# Changing an antibody Fv against ribonuclease H

The target is ribonuclease H from Oikopleura dioica.

Target sequence: MPFVERYDRLWVDENDYLRDRRGWFICYTDGSCKGNHQRGIRFSGSGVHFGYRKEIIRPCHTYNPRVSTNQHAELKAALLAIRHAEKYNLDRLQIRTDSQFLIDMIPHRSYGGNMVSHLAEIVDEISYLMNYVDVEFVHVPAHRNENGNDRADYLAKRAADIHRERSLQ

Starting Fv, numbered sequentially along each chain: VH: EVQLVESGGGLVQPGGSLRLSCAASGFSLSLYFMHWVRQAPGKGLEWVASILASQSITYYADSVKGRFTISADTSKNTAYLQMNSLRAEDTAVYYCARQVNRSLGYWGQGTLVTVSS VL: DIQMTQSPSSLSASVGDRVTITCRASQRVDGFSRLAWYQQKPGKAPKLLIYSGDSLASGVPSRFSGSRSGTDFTLTISSLQPEDFATYYCQQTNGNTPPTFGQGTKVEIK

All structures and binding changes described here come from a computer model's assessment of predicted interfaces, not from measurement.

## VH p.Gln99Glu + VL p.Ser52Glu + VL p.Asp54Tyr + VL p.Asn96Tyr

The first candidate makes four changes. VH Gln99, in CDR-H3, hydrogen-bonds to the backbone of target Asn131. In CDR-L2, VL Ser52 rests against target Trp24 and hydrogen-bonds with Arg92 and Asp134, while VL Asp54 forms a salt bridge with that same arginine. VL Asn96, in CDR-L3, has no lasting contact.

The predicted loss is large, and the starting Fv remains the working design. The candidate cannot be placed reliably on the target. Losing a salt bridge and bringing a carboxylate near target Asp134 are both plausible costs, but the changes cannot be separated here.

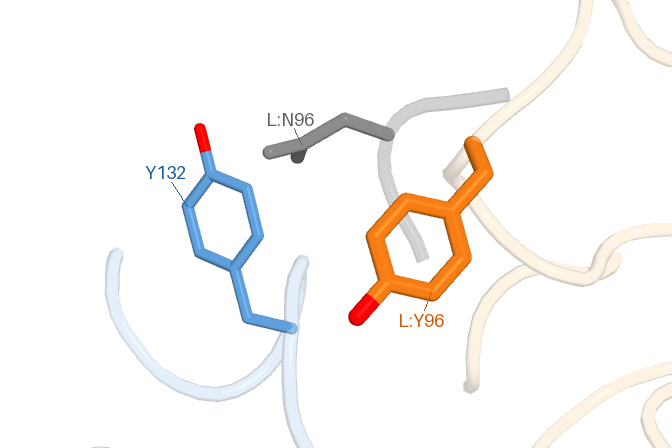
VL p.Asn96Tyr is laid onto the starting pose near target Tyr132, with the old side chain gray, the new one orange and target residues blue. Dashes in these pictures mark polar contacts in a single prediction; a bond that most other predictions lack is treated as absent in the text.

## VL p.Ser52Asp

Here only VL Ser52 changes, the small residue that meets the target's strands at Trp24, Arg92 and Asp134.

This candidate scores far below the working design and is set aside. Again no dependable pose emerges. The likely trouble is that a hydroxyl able to donate a hydrogen bond to target Asp134 becomes a carboxylate that repels it, as glutamate would too.

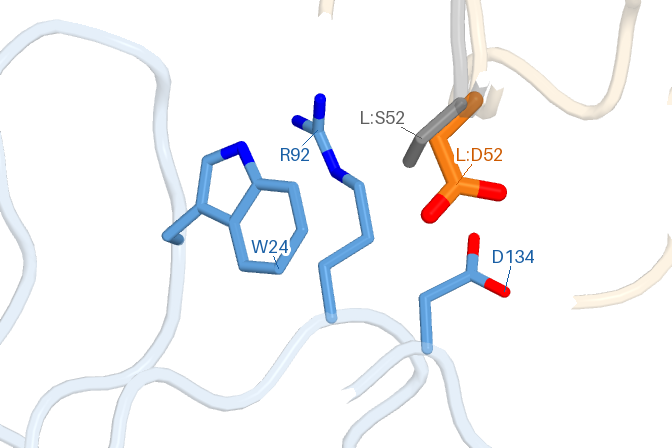
VL p.Ser52Asp is laid onto the starting pose beside target Trp24, Arg92 and Asp134.

## VH p.Ser54Lys

VH Ser54, in CDR-H2, only grazes Tyr128 on a target helix.

With lysine, the Fv is predicted to bind more tightly, and this becomes the working design. VH Lys54 lies against the tyrosine, and neighbouring VH Gln55 gains a hydrogen bond to it. Lysine's long aliphatic stem probably covers aromatic surface that serine can hardly reach.

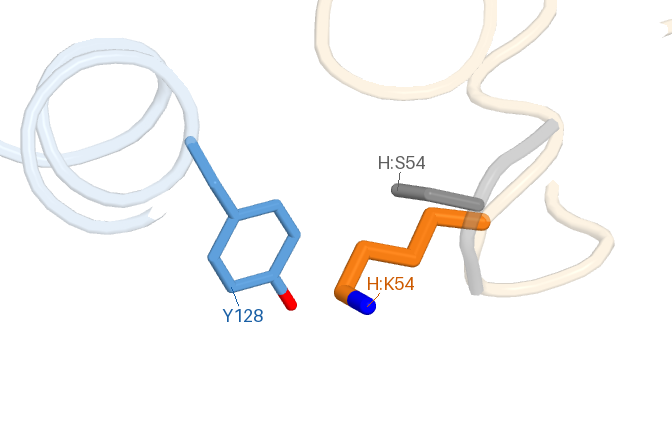
VH p.Ser54Lys is shown with target Tyr128.

## VH p.Tyr32Phe

In CDR-H1, VH Tyr32 both packs against and hydrogen-bonds to target Ser127, on the same helix.

The predicted effect is positive, so the change is kept. VH Phe32 retains the packing without the hydrogen bond. The ring seems to be the useful part; the hydroxyl may have cost more to remove from water than its bond repaid.

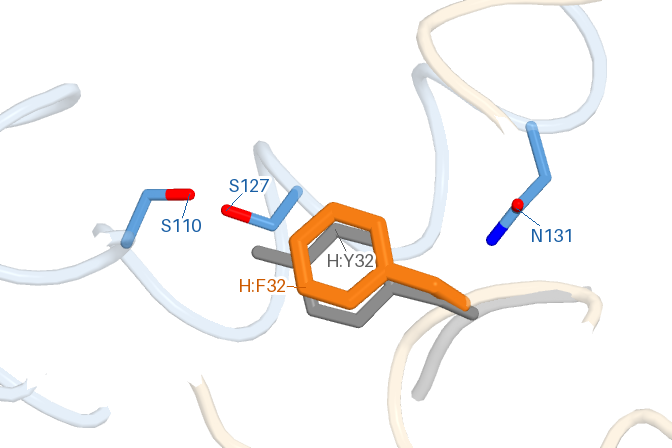
VH p.Tyr32Phe is shown with target Ser110, Ser127 and Asn131.

## VH p.Asn101Gly

VH Asn101 reaches from CDR-H3 to a target strand, lying against Asp134 and hydrogen-bonding to the backbone of Val135.

Predicted binding is essentially unchanged, and the working design keeps asparagine. Glycine merely brushes target Met130, Asn131, Val133 and Asp134. VH Arg102 also loses its bond to the target Asp91 backbone, and VL Ser52 loses packing. The contacts do not explain why this costs so little.

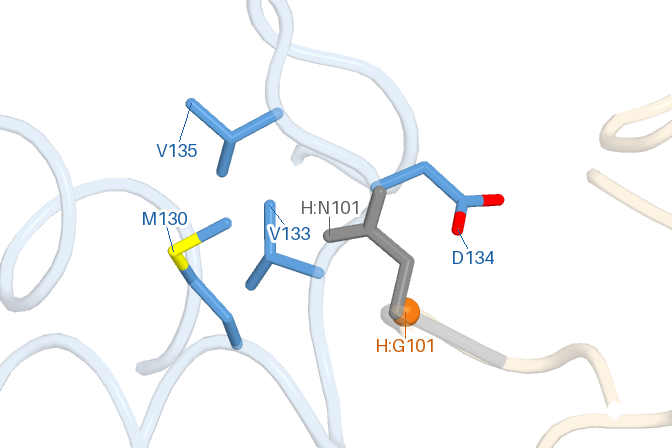
VH p.Asn101Gly is shown with target Met130, Val133, Asp134 and Val135.

## VH p.Val100Gln

VH Val100, next door in CDR-H3, makes no consistent contact with the target.

Glutamine brings a predicted loss and is not adopted. It finds no steady partner either. VH Arg102 trades packing on target Tyr132 for a backbone hydrogen bond, while bonds from VH Tyr106 to target Tyr111 and from VL Ser55 to target Glu136 disappear. In this setting, the change may disturb the loop without adding a contact of its own.

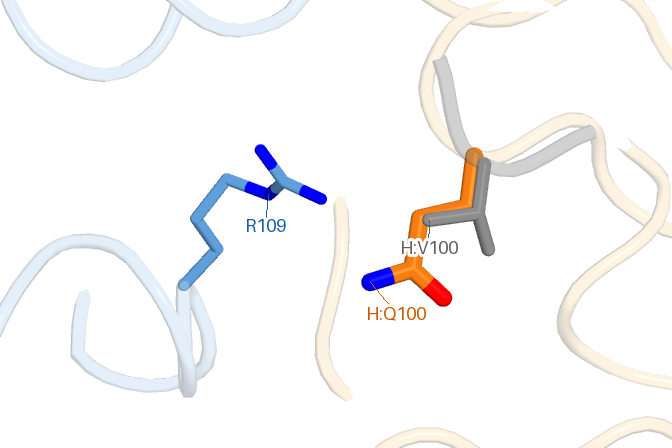
VH p.Val100Gln is shown with target Arg109.

## VH p.Phe32Asn + VH p.Asn101Gly + VH p.Arg102His + VL p.Phe32Leu

VH Phe32 sits against target Ser127, and VH Asn101 against target Asp134 and Val135. VH Arg102 forms a salt bridge with target Asp134, bonds to the Asp91 backbone and packs on Tyr132. VL Phe32, in CDR-L1, scarcely reaches target Arg92.

Predicted binding is much weaker, and none of the changes is kept. VH Asn32 hydrogen-bonds to target Ser127, VH Gly101 makes a backbone bond with target Met130, and VL Leu32 has no steady contact. VH His102 still bonds to target Asp134, but the salt bridge and the link to Asp91 are gone. Contacts with target Tyr111 and Gly112 also vanish. The missing VH ring and positive charge are reasonable suspects, though neither is isolated here.

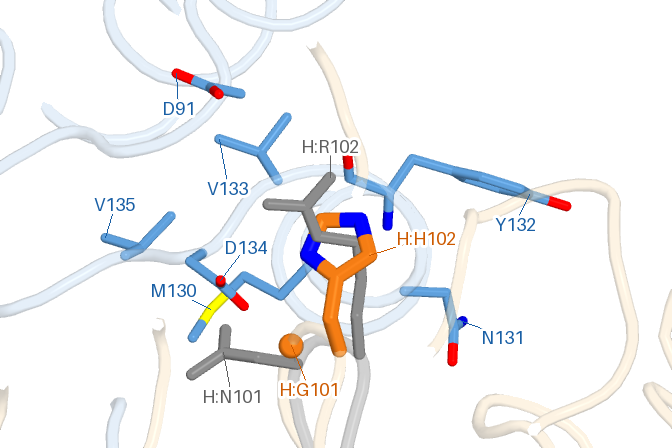
VH p.Arg102His + VH p.Asn101Gly are shown with target Asp91 and Met130 through Val135.

## VL p.Asn94Asp

VL Asn94 lies in CDR-L3, without a persistent target contact.

The candidate scores below the working design and is dropped. Aspartate also stays clear of the target. Elsewhere, VH Arg102 gains a bond to the target Tyr132 backbone but loses its Asp134 salt bridge and Asp91 bond, and VL Tyr51 lets go of target Glu136. The added negative charge may act indirectly on this acidic patch, perhaps by drawing the arginine away.

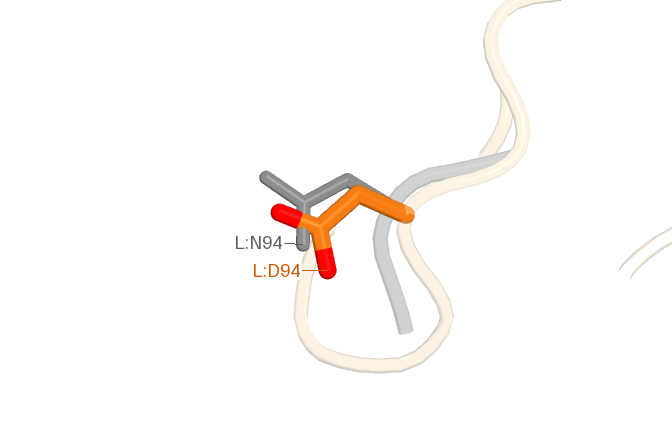
VL p.Asn94Asp is shown, with no target residue near enough to draw.

## VL p.Ser52Asp, with VH Lys54 and Phe32 present

In the current working design, VL Ser52 packs against target Trp24 and Asp134 and hydrogen-bonds with Arg92 and Asp134.

Aspartate again gives a large predicted loss, so serine stays. As before, no reliable pose is found. The repeat supports the inference that an acid is poorly tolerated beside target Asp134, even with Arg92 nearby.

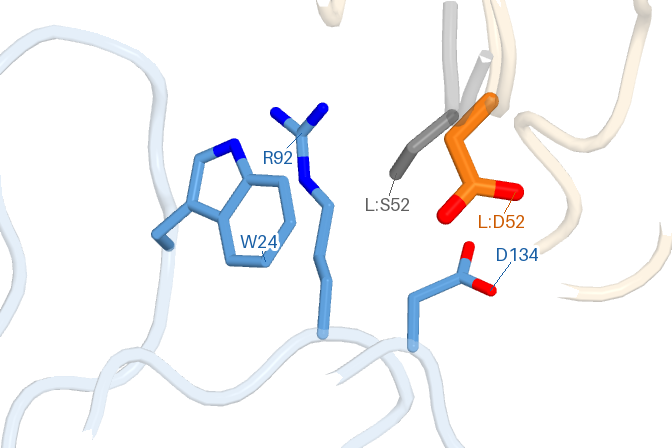
VL p.Ser52Asp is laid onto the working design's pose beside target Trp24, Arg92 and Asp134.

## VH p.Ser28Thr + VH p.Leu31Val + VH p.Val100Gln + VL p.Thr93Val

In CDR-H1, VH Leu31 packs on target Asp124 and bonds through its backbone to target Asn131. VH Ser28, VH Val100 and VL Thr93 have no stable contacts.

Together these changes yield a predicted gain, and all four enter the working design. VH Thr28 hydrogen-bonds to target Tyr111 and Asp124. VH Val31 keeps leucine's contacts and adds target Tyr128. VH Gln100 now bonds to target Arg109 and packs against it and Met130, while VL Val93 remains out of contact.

The surroundings shift too: VH Gly26 exchanges target Gly112 for Ser110, VH Asn101 gains a backbone bond with target Met130, and VH Val2 and Tyr106 release target Tyr111. The shorter, branched side chain at VH 31 might let the Fv settle differently, giving glutamine a partner it lacked when introduced alone. No single change can take the credit.

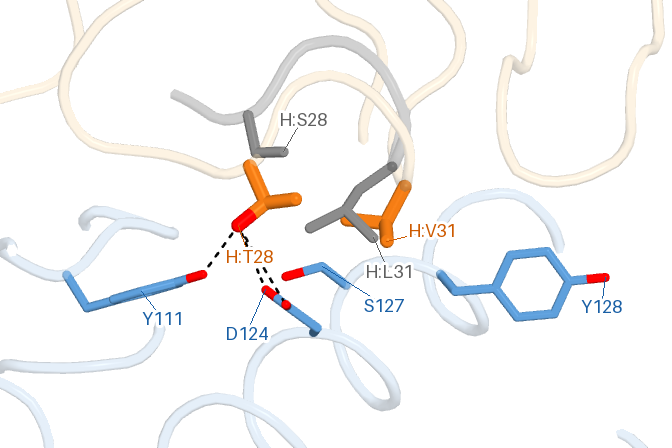
VH p.Leu31Val + VH p.Ser28Thr are shown with target Tyr111, Asp124, Ser127 and Tyr128.

## VH p.Asn101Gly, with VH Gln100 present

VH Asn101 now has its backbone bond with target Met130 as well as its contacts with Asp134 and Val135.

This time the glycine candidate is predicted to bind more weakly, and asparagine is retained. Glycine again makes only glancing contacts. VL Tyr51 gains packing on target Glu136, but VH Thr28 loses target Asp124 and VH Gln55 loses its bond to target Tyr128. The rearranged interface may depend more on asparagine to steady CDR-H3 than the earlier one did.

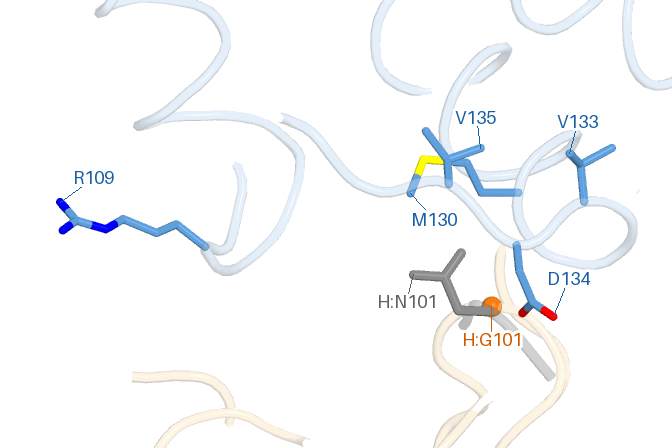
VH p.Asn101Gly is shown with target Arg109, Met130, Val133, Asp134 and Val135.

## VH p.Gln55Asp

VH Gln55, in CDR-H2, packs against target Tyr128 and hydrogen-bonds to it.

Predicted binding is stronger with aspartate, which is carried forward. The contacts are of the same kinds as before, so they do not explain the gain. Possibly the shorter, charged side chain is a better acceptor for the tyrosine hydroxyl.

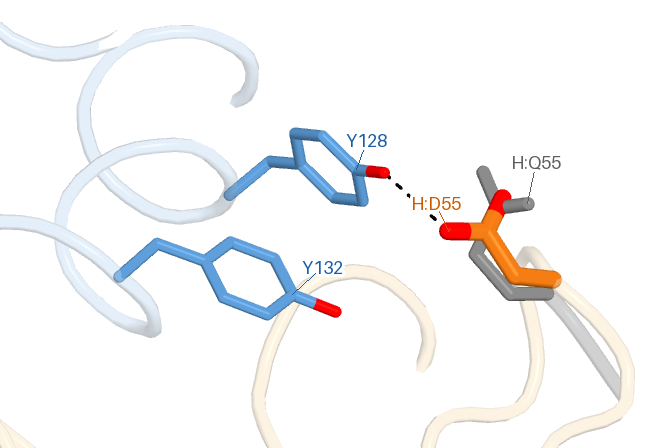
VH p.Gln55Asp is shown with target Tyr128 and Tyr132.

## VH p.Phe32Val

By now VH Phe32 packs against target Arg109 as well as Ser127.

The predicted effect of valine is negative, and phenylalanine stays. Valine reaches only the serine. VH Val31 loses target Tyr128, and VH Arg98 and Gln100 lose bonds to the backbone of target His108 and Pro107, respectively. A small hydrophobic group apparently cannot span the space that the ring fills.

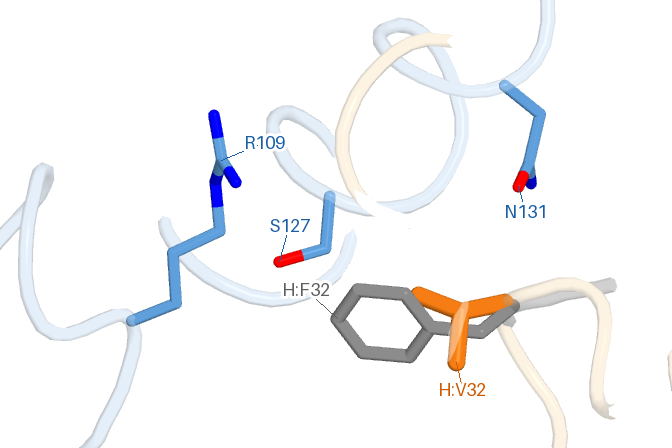
VH p.Phe32Val is shown with target Arg109, Ser127 and Asn131.

## VH p.Phe33Leu

VH Phe33, in CDR-H1, rests on target Asn131 and Tyr132, and its backbone hydrogen-bonds to Asn131.

The leucine candidate scores below the working design and is not kept. The backbone bond survives, but the packing does not. Although VH Gln100 gains contact with target Met130, VH Phe32 loses target Arg109, and VH Arg98 and Gln99 lose bonds to the target backbone. The flat ring probably suits this end of the helix better and helps position its neighbours.

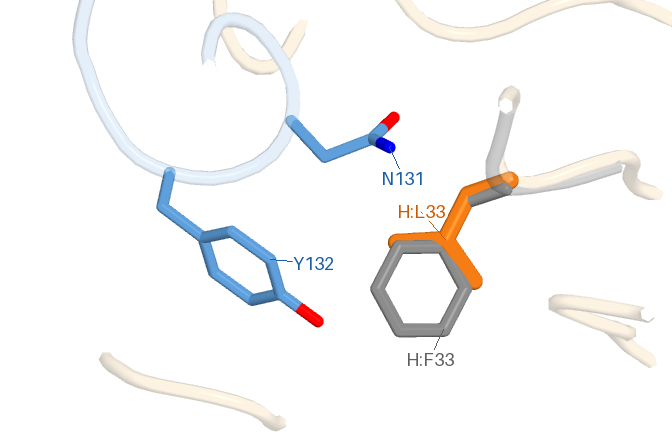
VH p.Phe33Leu is shown with target Asn131 and Tyr132.

## The resulting design

The best design carries VH p.Ser28Thr + VH p.Leu31Val + VH p.Tyr32Phe + VH p.Ser54Lys + VH p.Gln55Asp + VH p.Val100Gln + VL p.Thr93Val. It is predicted to bind much more tightly than the starting Fv, and its interface is modelled with confidence.

Final sequence: VH: EVQLVESGGGLVQPGGSLRLSCAASGFTLSVFFMHWVRQAPGKGLEWVASILAKDSITYYADSVKGRFTISADTSKNTAYLQMNSLRAEDTAVYYCARQQNRSLGYWGQGTLVTVSS VL: DIQMTQSPSSLSASVGDRVTITCRASQRVDGFSRLAWYQQKPGKAPKLLIYSGDSLASGVPSRFSGSRSGTDFTLTISSLQPEDFATYYCQQVNGNTPPTFGQGTKVEIK

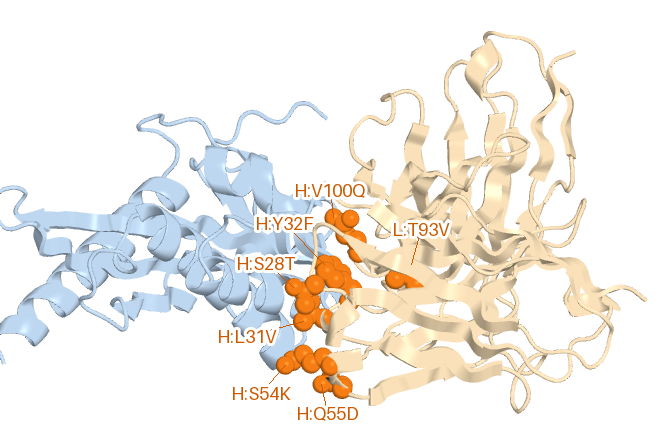
The whole final complex is shown with the target pale blue, the Fv pale orange and side chains that differ from the start as orange spheres.

## What this target wants from a binder

Along the target helix from Asp124 to Tyr132, the predictions favor aromatic rings at VH 32 and 33, with phenylalanine preferred to tyrosine at 32. Around target Tyr128, they favor a long side chain at VH 54 and a short, charged acceptor at VH 55. VH Thr28, Val31 and Gln100, which engage this helix and the target's Pro107 to Tyr111 segment, are supported only as a group with VL Val93.

On the target's strands and adjoining loops, the modelled interface is polar and charge-matched. VH Asn101 bonds to the target backbone, VH Arg102 pairs with target Asp134, VL Arg34 with target Asp91, and VL Asp54 with target Arg22 and Arg92. These salt bridges look worth preserving, though none is tested alone. Among them, the predictions favor keeping a small, neutral hydroxyl at VL 52.

Above all, they argue against an acid at VL 52. They also disfavor aspartate at VL 94, smaller aliphatic replacements for the VH rings, VH Gln100 without its accompanying changes, and glycine at VH 101 once those changes are in place.